The target was a DUF4258 domain-containing protein from Streptomyces.

Target sequence: MSEWRFLRTPHTIDQIAGLPVEARLPALELIDALETDPYAITAPYGEDDGLTRAASFSDWGTMVILCNPITKRITLLAVVWTG

Starting minibinder sequence: NKRIQEFEQLAKTATPAEKANIHIGVAILYDPSTKANKRKYWEEALKYMSDEDDIRLLKEQIAAL

A model of the two together, with the target as the first chain:
Amino acid sequence: MSEWRFLRTPHTIDQIAGLPVEARLPALELIDALETDPYAITAPYGEDDGLTRAASFSDWGTMVILCNPITKRITLLAVVWTG
Amino acid sequence: NKRIQEFEQLAKTATPAEKANIHIGVAILYDPSTKANKRKYWEEALKYMSDEDDIRLLKEQIAAL
């Protein structure tokens, strides 16, 4: 069974680096957890298209991702911090 | 639809790996009856891919259309 892989691109790195210091480790921990099974720890973002998922890494932080079931790659679409 | 338009905008400024993943996603979102659109987006994704296992998996999907 292929493992899921979160794409750690310059875009991903920049979005995480733009978070407050206290938010960065929780966001990175969620990224690591997503590689086990993103569908197990996320919910549909808006309409359930089977690909776009959302998960909270904090009371103040949410990550929106694209899960590709063909290649098992996860792309970061957005990270939101409201704290 | 709106989700596809959002993905196309994100792809304009994405890295090659992200572009590939986004194009694969757009193709999945198209109705199964629109095989030409699925093929188009999946073949575009192949242009940006470098992982041999990923490339083989996607080519198998294209061949099954």
């Amino acid at each position: 069974m292929s493992e899921w892989r979160f794409l750690r691109t310059p875009h991903t790195i920049d979005q995480i680096a733009g978070l407050p210091v206290e938010a960065r480790l929780p966001a990175l921990e969620l990224i690591d957890a997503l590689e086990t099974d993103p569908y197990a720890i996320t919910a549909p973002y808006g309409e359930d298209d089977g690909l776009t998922r959302a998960a909270s890494f904090s009371d103040w932080g949410t990550m929106v991702i694209l899960c590709n079931p063909i290649t098992k790659r996860i792309t970061l679409l957005a990270v939101v911090w409201t704290g | 639809n709106k989700r596809i338009q959002e993905f196309e905008q994100l792809a304009k400024t994405a890295t090659p790996a992200e572009k590939a993943n986004i194009h694969i996603g757009v193709a999945i979102l198209y109705d199964p009856s629109t095989k030409a659109n699925k093929r188009k987006y999946w073949e575009e994704a192949l242009k940006y891919m470098s992982d041999e296992d990923d490339i083989r998996l996607l080519k198998e999907q294209i061949a099954a259309l």

All structures and binding effects described here were computed, not measured.

In the first round, introducing Leu29→Phe into the binder was predicted to lower binding relative to the starting design, which remained the baseline. Leu29, on helix 2, had rested against the target's loop residues Asp49 and Leu51. The variant could not be placed reliably on the target, so a poor fit for the larger, rigid ring was only an inference.

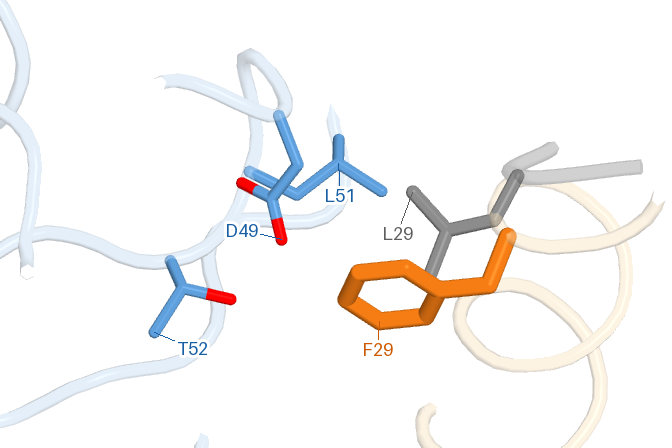
Leu29→Phe is shown with the old side chain in gray, the new one in orange and target Asp49, Leu51 and Thr52 in blue. Dashes in these pictures mark polar contacts in a single prediction; some don't hold up in repeat predictions, and the text doesn't count them.

The Glu18→Thr variant was assessed next, and its modelled binding was weaker than the baseline's. From helix 2, Glu18 had hydrogen-bonded to target Thr9 and lain against Thr9, His11 and Thr75. No dependable arrangement emerged with threonine, which probably lacked the reach or the carboxylate to serve this polar patch. The glutamate stayed.

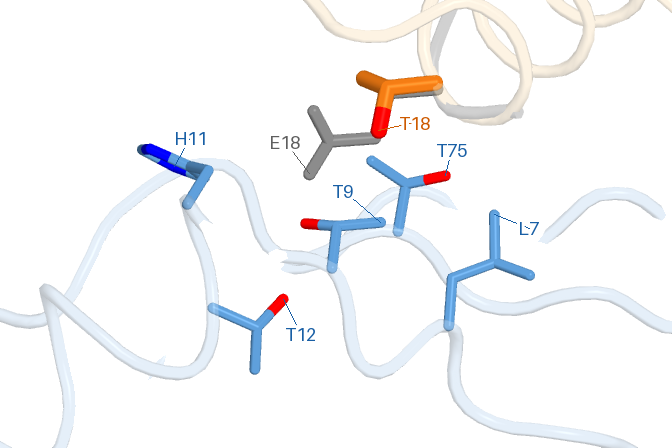
Glu18→Thr is shown with target Leu7, Thr9, His11, Thr12 and Thr75.

Taken alone, Leu29→Gln gave a variant expected to bind less tightly than the baseline, and it was dropped. Its position on the target was uncertain, but a polar amide would plausibly be a poor replacement for leucine's hydrophobic contact with target Leu51.

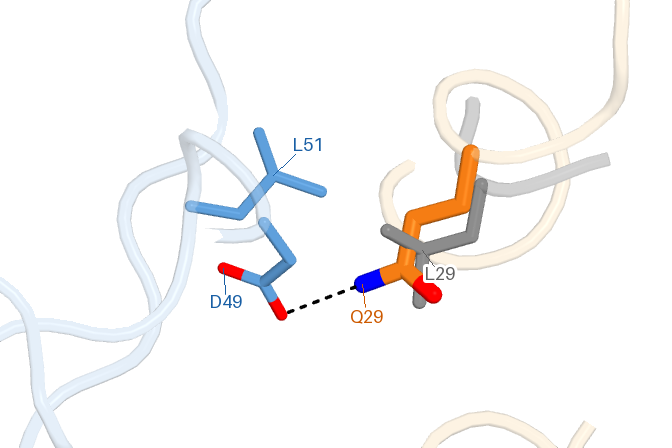
Leu29→Gln is shown beside target Asp49 and Leu51.

Introducing Leu29→Val was predicted to reduce binding, and the geometry of the complex was again unresolved. Valine is aliphatic but shorter, and may have fallen short of target Asp49 and Leu51. Since aromatic, polar and smaller replacements had all fared worse, the site appeared to need both the shape and the hydrophobicity of leucine, which was retained.

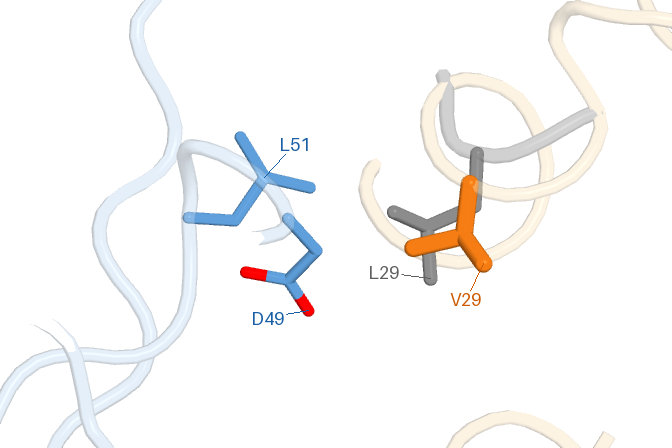
Leu29→Val is shown beside target Asp49 and Leu51.

When Ala17→Glu was assessed, computed binding was about as strong as the baseline's. Ala17, on helix 2, had only grazed target Leu7, whereas the longer glutamate settled against it. Laying a charged side chain against a leucine evidently earned little, and the substitution was not kept.

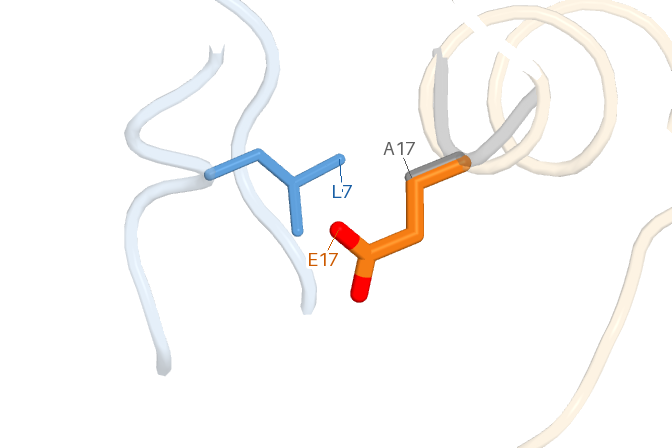
Ala17→Glu is shown with target Leu7.

On its own, Asp51→Pro was expected to loosen binding. The binder's Asp51, in the loop before helix 4, had formed a salt bridge with target Arg73. Proline removed the charge and restricted the backbone, and without a trustworthy model of the complex the two effects could not be separated. The aspartate remained.

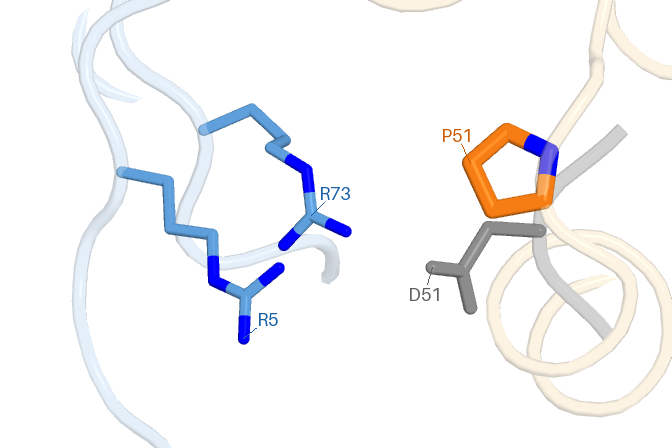
Asp51→Pro is shown with target Arg5 and Arg73.

Introducing Thr15→Asn was predicted to leave binding essentially intact. Thr15, in the loop joining helices 1 and 2, had only brushed target Thr9 and Pro10, and asparagine did the same. This exchange of neutral polar side chains was not carried forward.

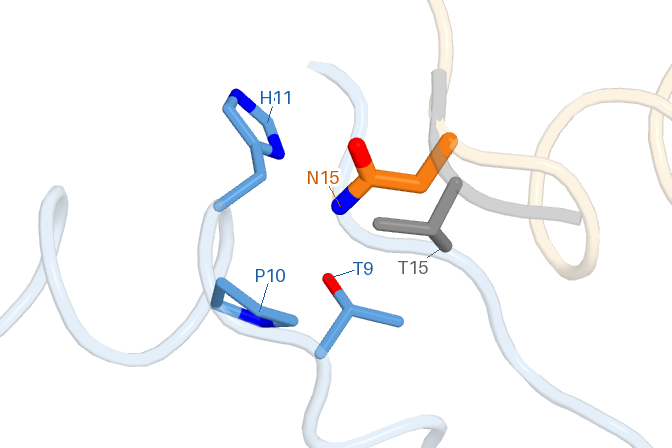
Thr15→Asn is shown with target Thr9, Pro10 and His11.

The next round assessed Leu10→Phe, and modelled binding roughly matched the baseline's. Leu10, on helix 1, had made only glancing contact with target Leu77, which might explain the tolerance, although where the phenylalanine sat could not be established. The baseline was unchanged.

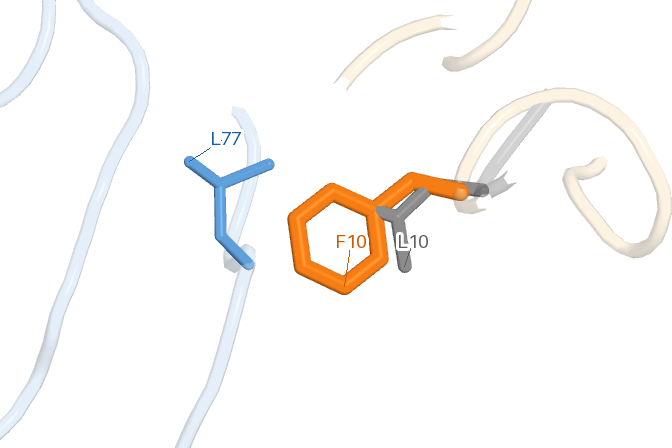
Leu10→Phe is shown with target Leu77.

Taken alone, the Thr15→Asp variant was expected to bind more tightly, and it became the baseline. Where threonine had skimmed the surface, aspartate sat against target Thr9 and hydrogen-bonded to it and to the backbone of His11. Target Pro10, His11 and Thr12 begin a helix, and the exposed backbone amides at such a site generally welcome a negative charge. That would explain why asparagine, similar in shape but neutral, had made no difference.

Elsewhere, binder Glu18 gained a hydrogen bond to target Thr12 and binder Asn21 gained one to the backbone of target Arg73, while binder Ile24 lost its contact with target Ile70.

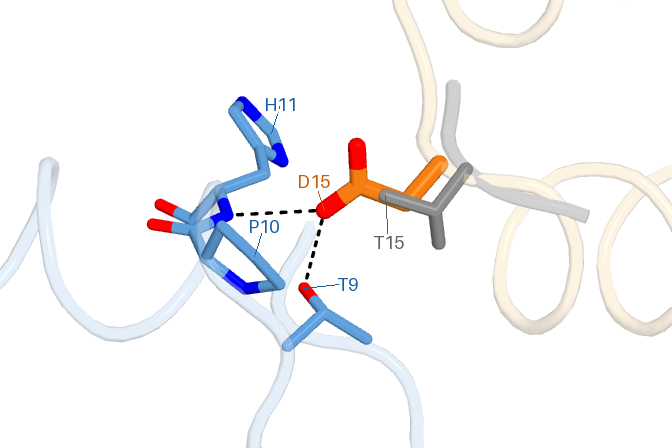
Thr15→Asp is shown with target Thr9, Pro10 and His11.

Introducing Ile24→Gln was predicted to raise binding, and it was carried forward with Asp15. Ile24, on helix 2, had been left leaning on the polar Asn68 of a target strand. Glutamine hydrogen-bonded to that residue, and pairing amide with amide was probably the better chemical match. Binder Ile22 also picked up target Leu77, while binder Asn21 and Trp42 lost their packing against target Asn68 and Ile70, respectively.

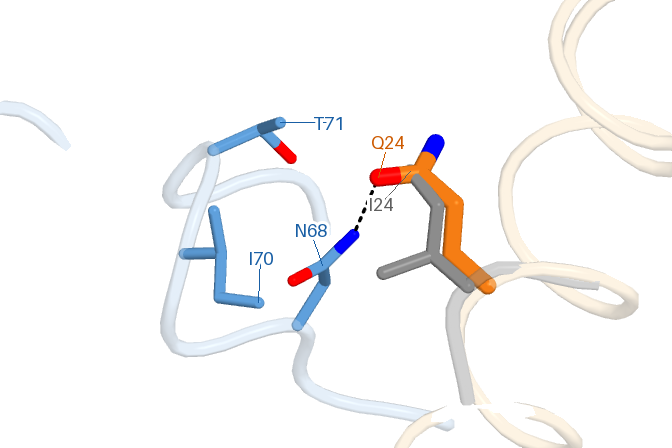
Ile24→Gln is shown with target Asn68, Ile70 and Thr71.

Binding was then assessed for Ile22→Leu and was computed to be about level with the baseline. Ile22, on helix 2, had spanned the target's strand residues Leu66 and Leu77, whereas leucine touched only Leu66. Either aliphatic isomer seemed adequate for this hydrophobic patch, and isoleucine stayed.

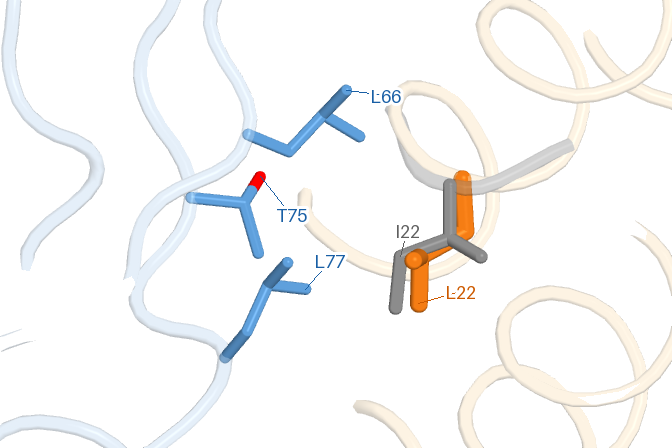
Ile22→Leu is shown with target Leu66, Thr75 and Leu77.

By itself, Glu8→Leu was expected to tighten binding, and it joined the baseline. Neither residue at this helix 1 position made lasting contact with the target, so the contacts did not explain the gain.

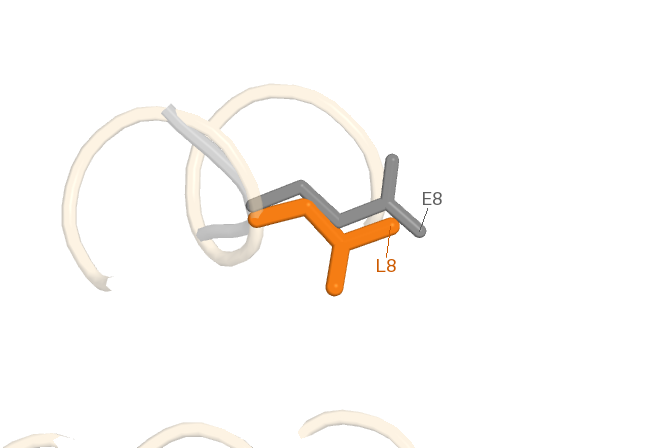
Glu8→Leu is shown with no target residue close enough to be drawn.

Introducing Arg3→Gln was predicted to lower binding. From helix 1, Arg3 had formed a salt bridge with target Asp49, hydrogen-bonded to the backbone of Tyr45, and both hydrogen-bonded to and lain against Thr52. Glutamine made only faint contact with Asp49 and Thr52. Shorter and uncharged, it apparently could not hold this acidic target loop, and arginine was retained.

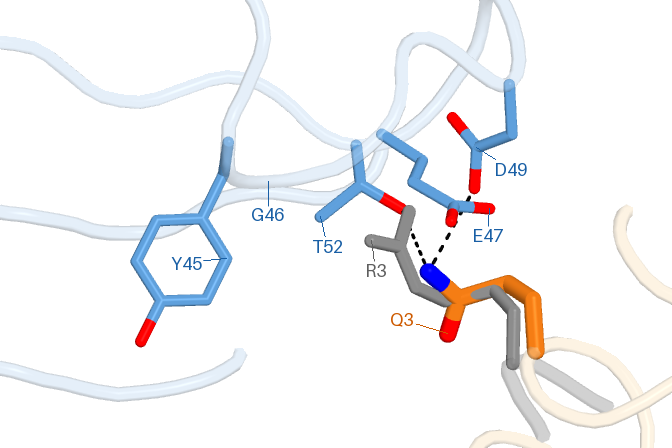
Arg3→Gln is shown with target Tyr45, Gly46, Glu47, Asp49 and Thr52.

When Leu58→Val was assessed, modelled binding was stronger, and the variant became the baseline. Leu58, on helix 4, had touched target Ile70 in the starting design but by now had no persistent contact, and valine had none either. Instead the neighbouring binder residue Leu57 came to rest on target Ile70 and Thr71. The benefit may therefore have been indirect, with the smaller side chain letting helix 4 settle differently against that loop.

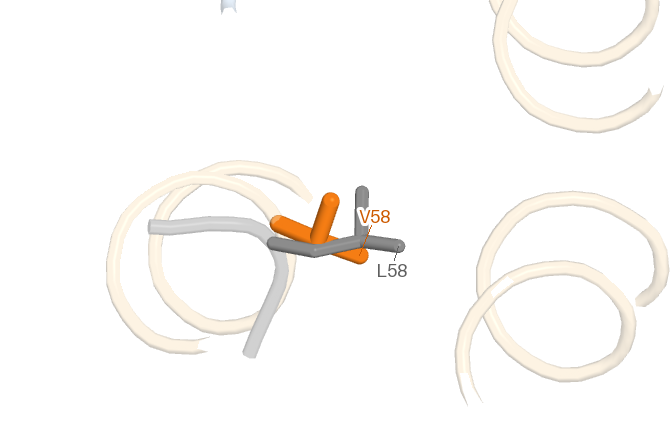
Leu58→Val is shown with no target residue near enough to be drawn.

Taken alone, the Phe7→Tyr variant was expected to bind about as tightly as the baseline. Phe7, on helix 1, had lain against target Leu66. Tyrosine preserved that contact, reached target Leu77 and hydrogen-bonded to Thr52, while binder Asn21 gained contact with Leu66 and binder Ile22 lost it. That loss, or the cost of taking a hydroxyl out of water, may have offset the gains. Phenylalanine was kept.

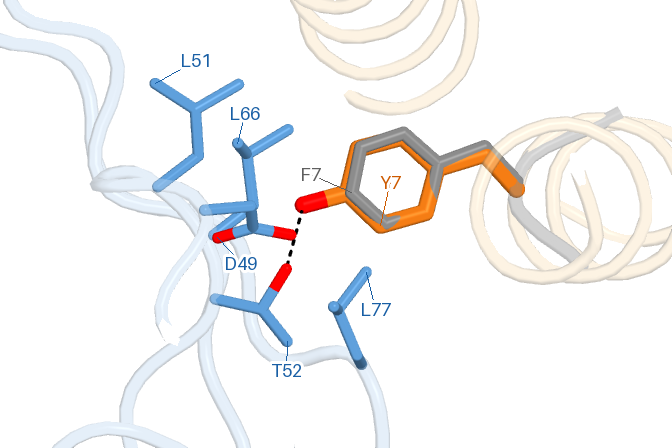
Phe7→Tyr is shown with target Asp49, Leu51, Thr52, Leu66 and Leu77.

Introducing Ile22→Leu again, now alongside Leu8 and Val58, was predicted to leave binding much as it was. As before, leucine held target Leu66 but not Leu77, and this time binder Glu18 also stopped packing against target His11. Neither loss seemed to matter much, and the baseline kept isoleucine.

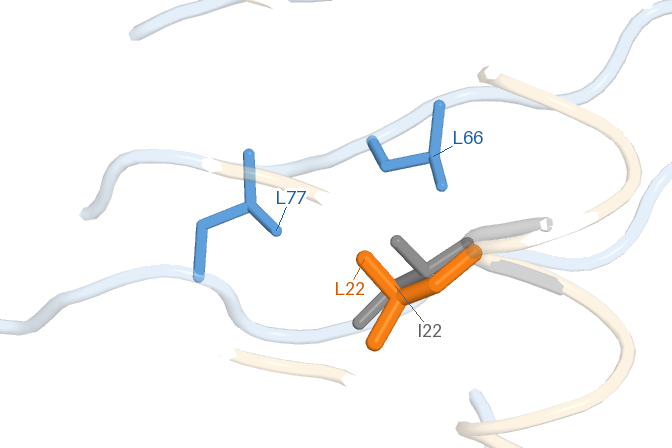
Ile22→Leu is shown with target Leu66 and Leu77.

The Arg3→Lys variant was then assessed, and its computed binding was weaker than the baseline's. Lysine preserved the salt bridge with target Asp49 but lost the hydrogen bond to the Tyr45 backbone and the contacts with Thr52. Together with the glutamine result, this suggested that charge alone was insufficient and that the site relied on arginine's broad, hydrogen-bonding guanidinium group. Arg3 stayed.

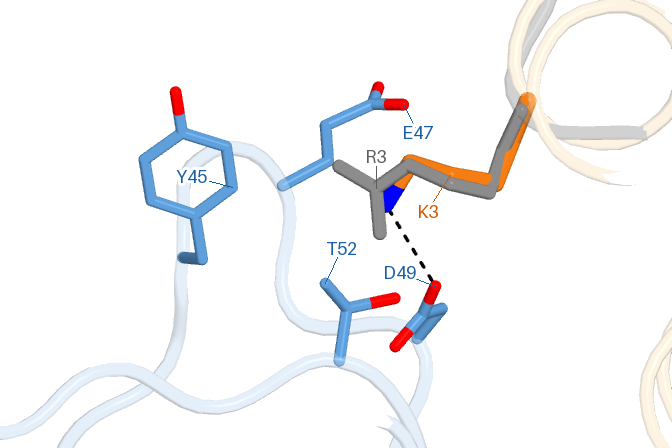
Arg3→Lys is shown with target Tyr45, Glu47, Asp49 and Thr52.

The best design overall carried Glu8→Leu, Thr15→Asp, Ile24→Gln and Leu58→Val. It was predicted to bind far better than the starting design, and its interface was modelled with confidence.

Final sequence: NKRIQEFLQLAKTADPAEKANIHQGVAILYDPSTKANKRKYWEEALKYMSDEDDIRLVKEQIAAL

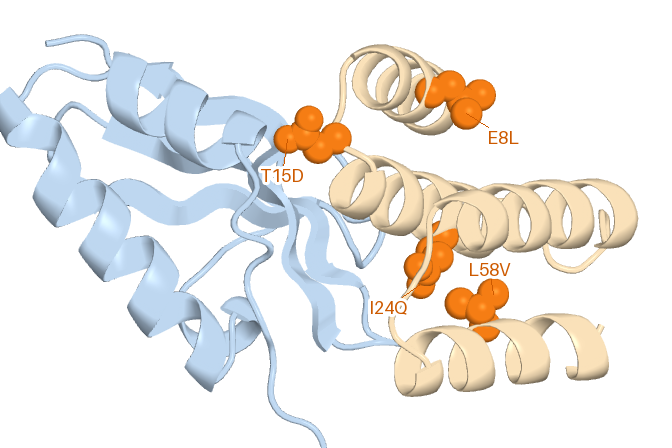
The whole final complex is shown with the target in pale blue, the binder in pale orange and the side chains that differ from the start as orange spheres.

The predictions favored a binder that met the target's polar sites with closely matched side chains. Arginine at position 3 engaged target Tyr45, Asp49 and Thr52, while aspartate at 15 and glutamate at 18 gathered around target Thr9 and the helix start at His11 and Thr12. The amides of binder Asn21 and Gln24 hydrogen-bonded to target Asn68, and the carboxylates of binder Asp51 and Asp54 paired with target Arg73, although positions 21 and 54 were never varied.

Among the hydrophobic contacts, the predictions favored leucine at 29 against target Leu51, and accepted phenylalanine or tyrosine at 7 and isoleucine or leucine at 22 over the target's Leu66 and Leu77 patch. Binder Ile28, Leu57 and Gln61, also unvaried, covered target Ile70. Leucine at 8 and valine at 58 were preferred without steady contacts of their own. The changes to avoid, by these predictions, were lysine or glutamine at 3, threonine at 18, proline at 51, and phenylalanine, glutamine or valine at 29.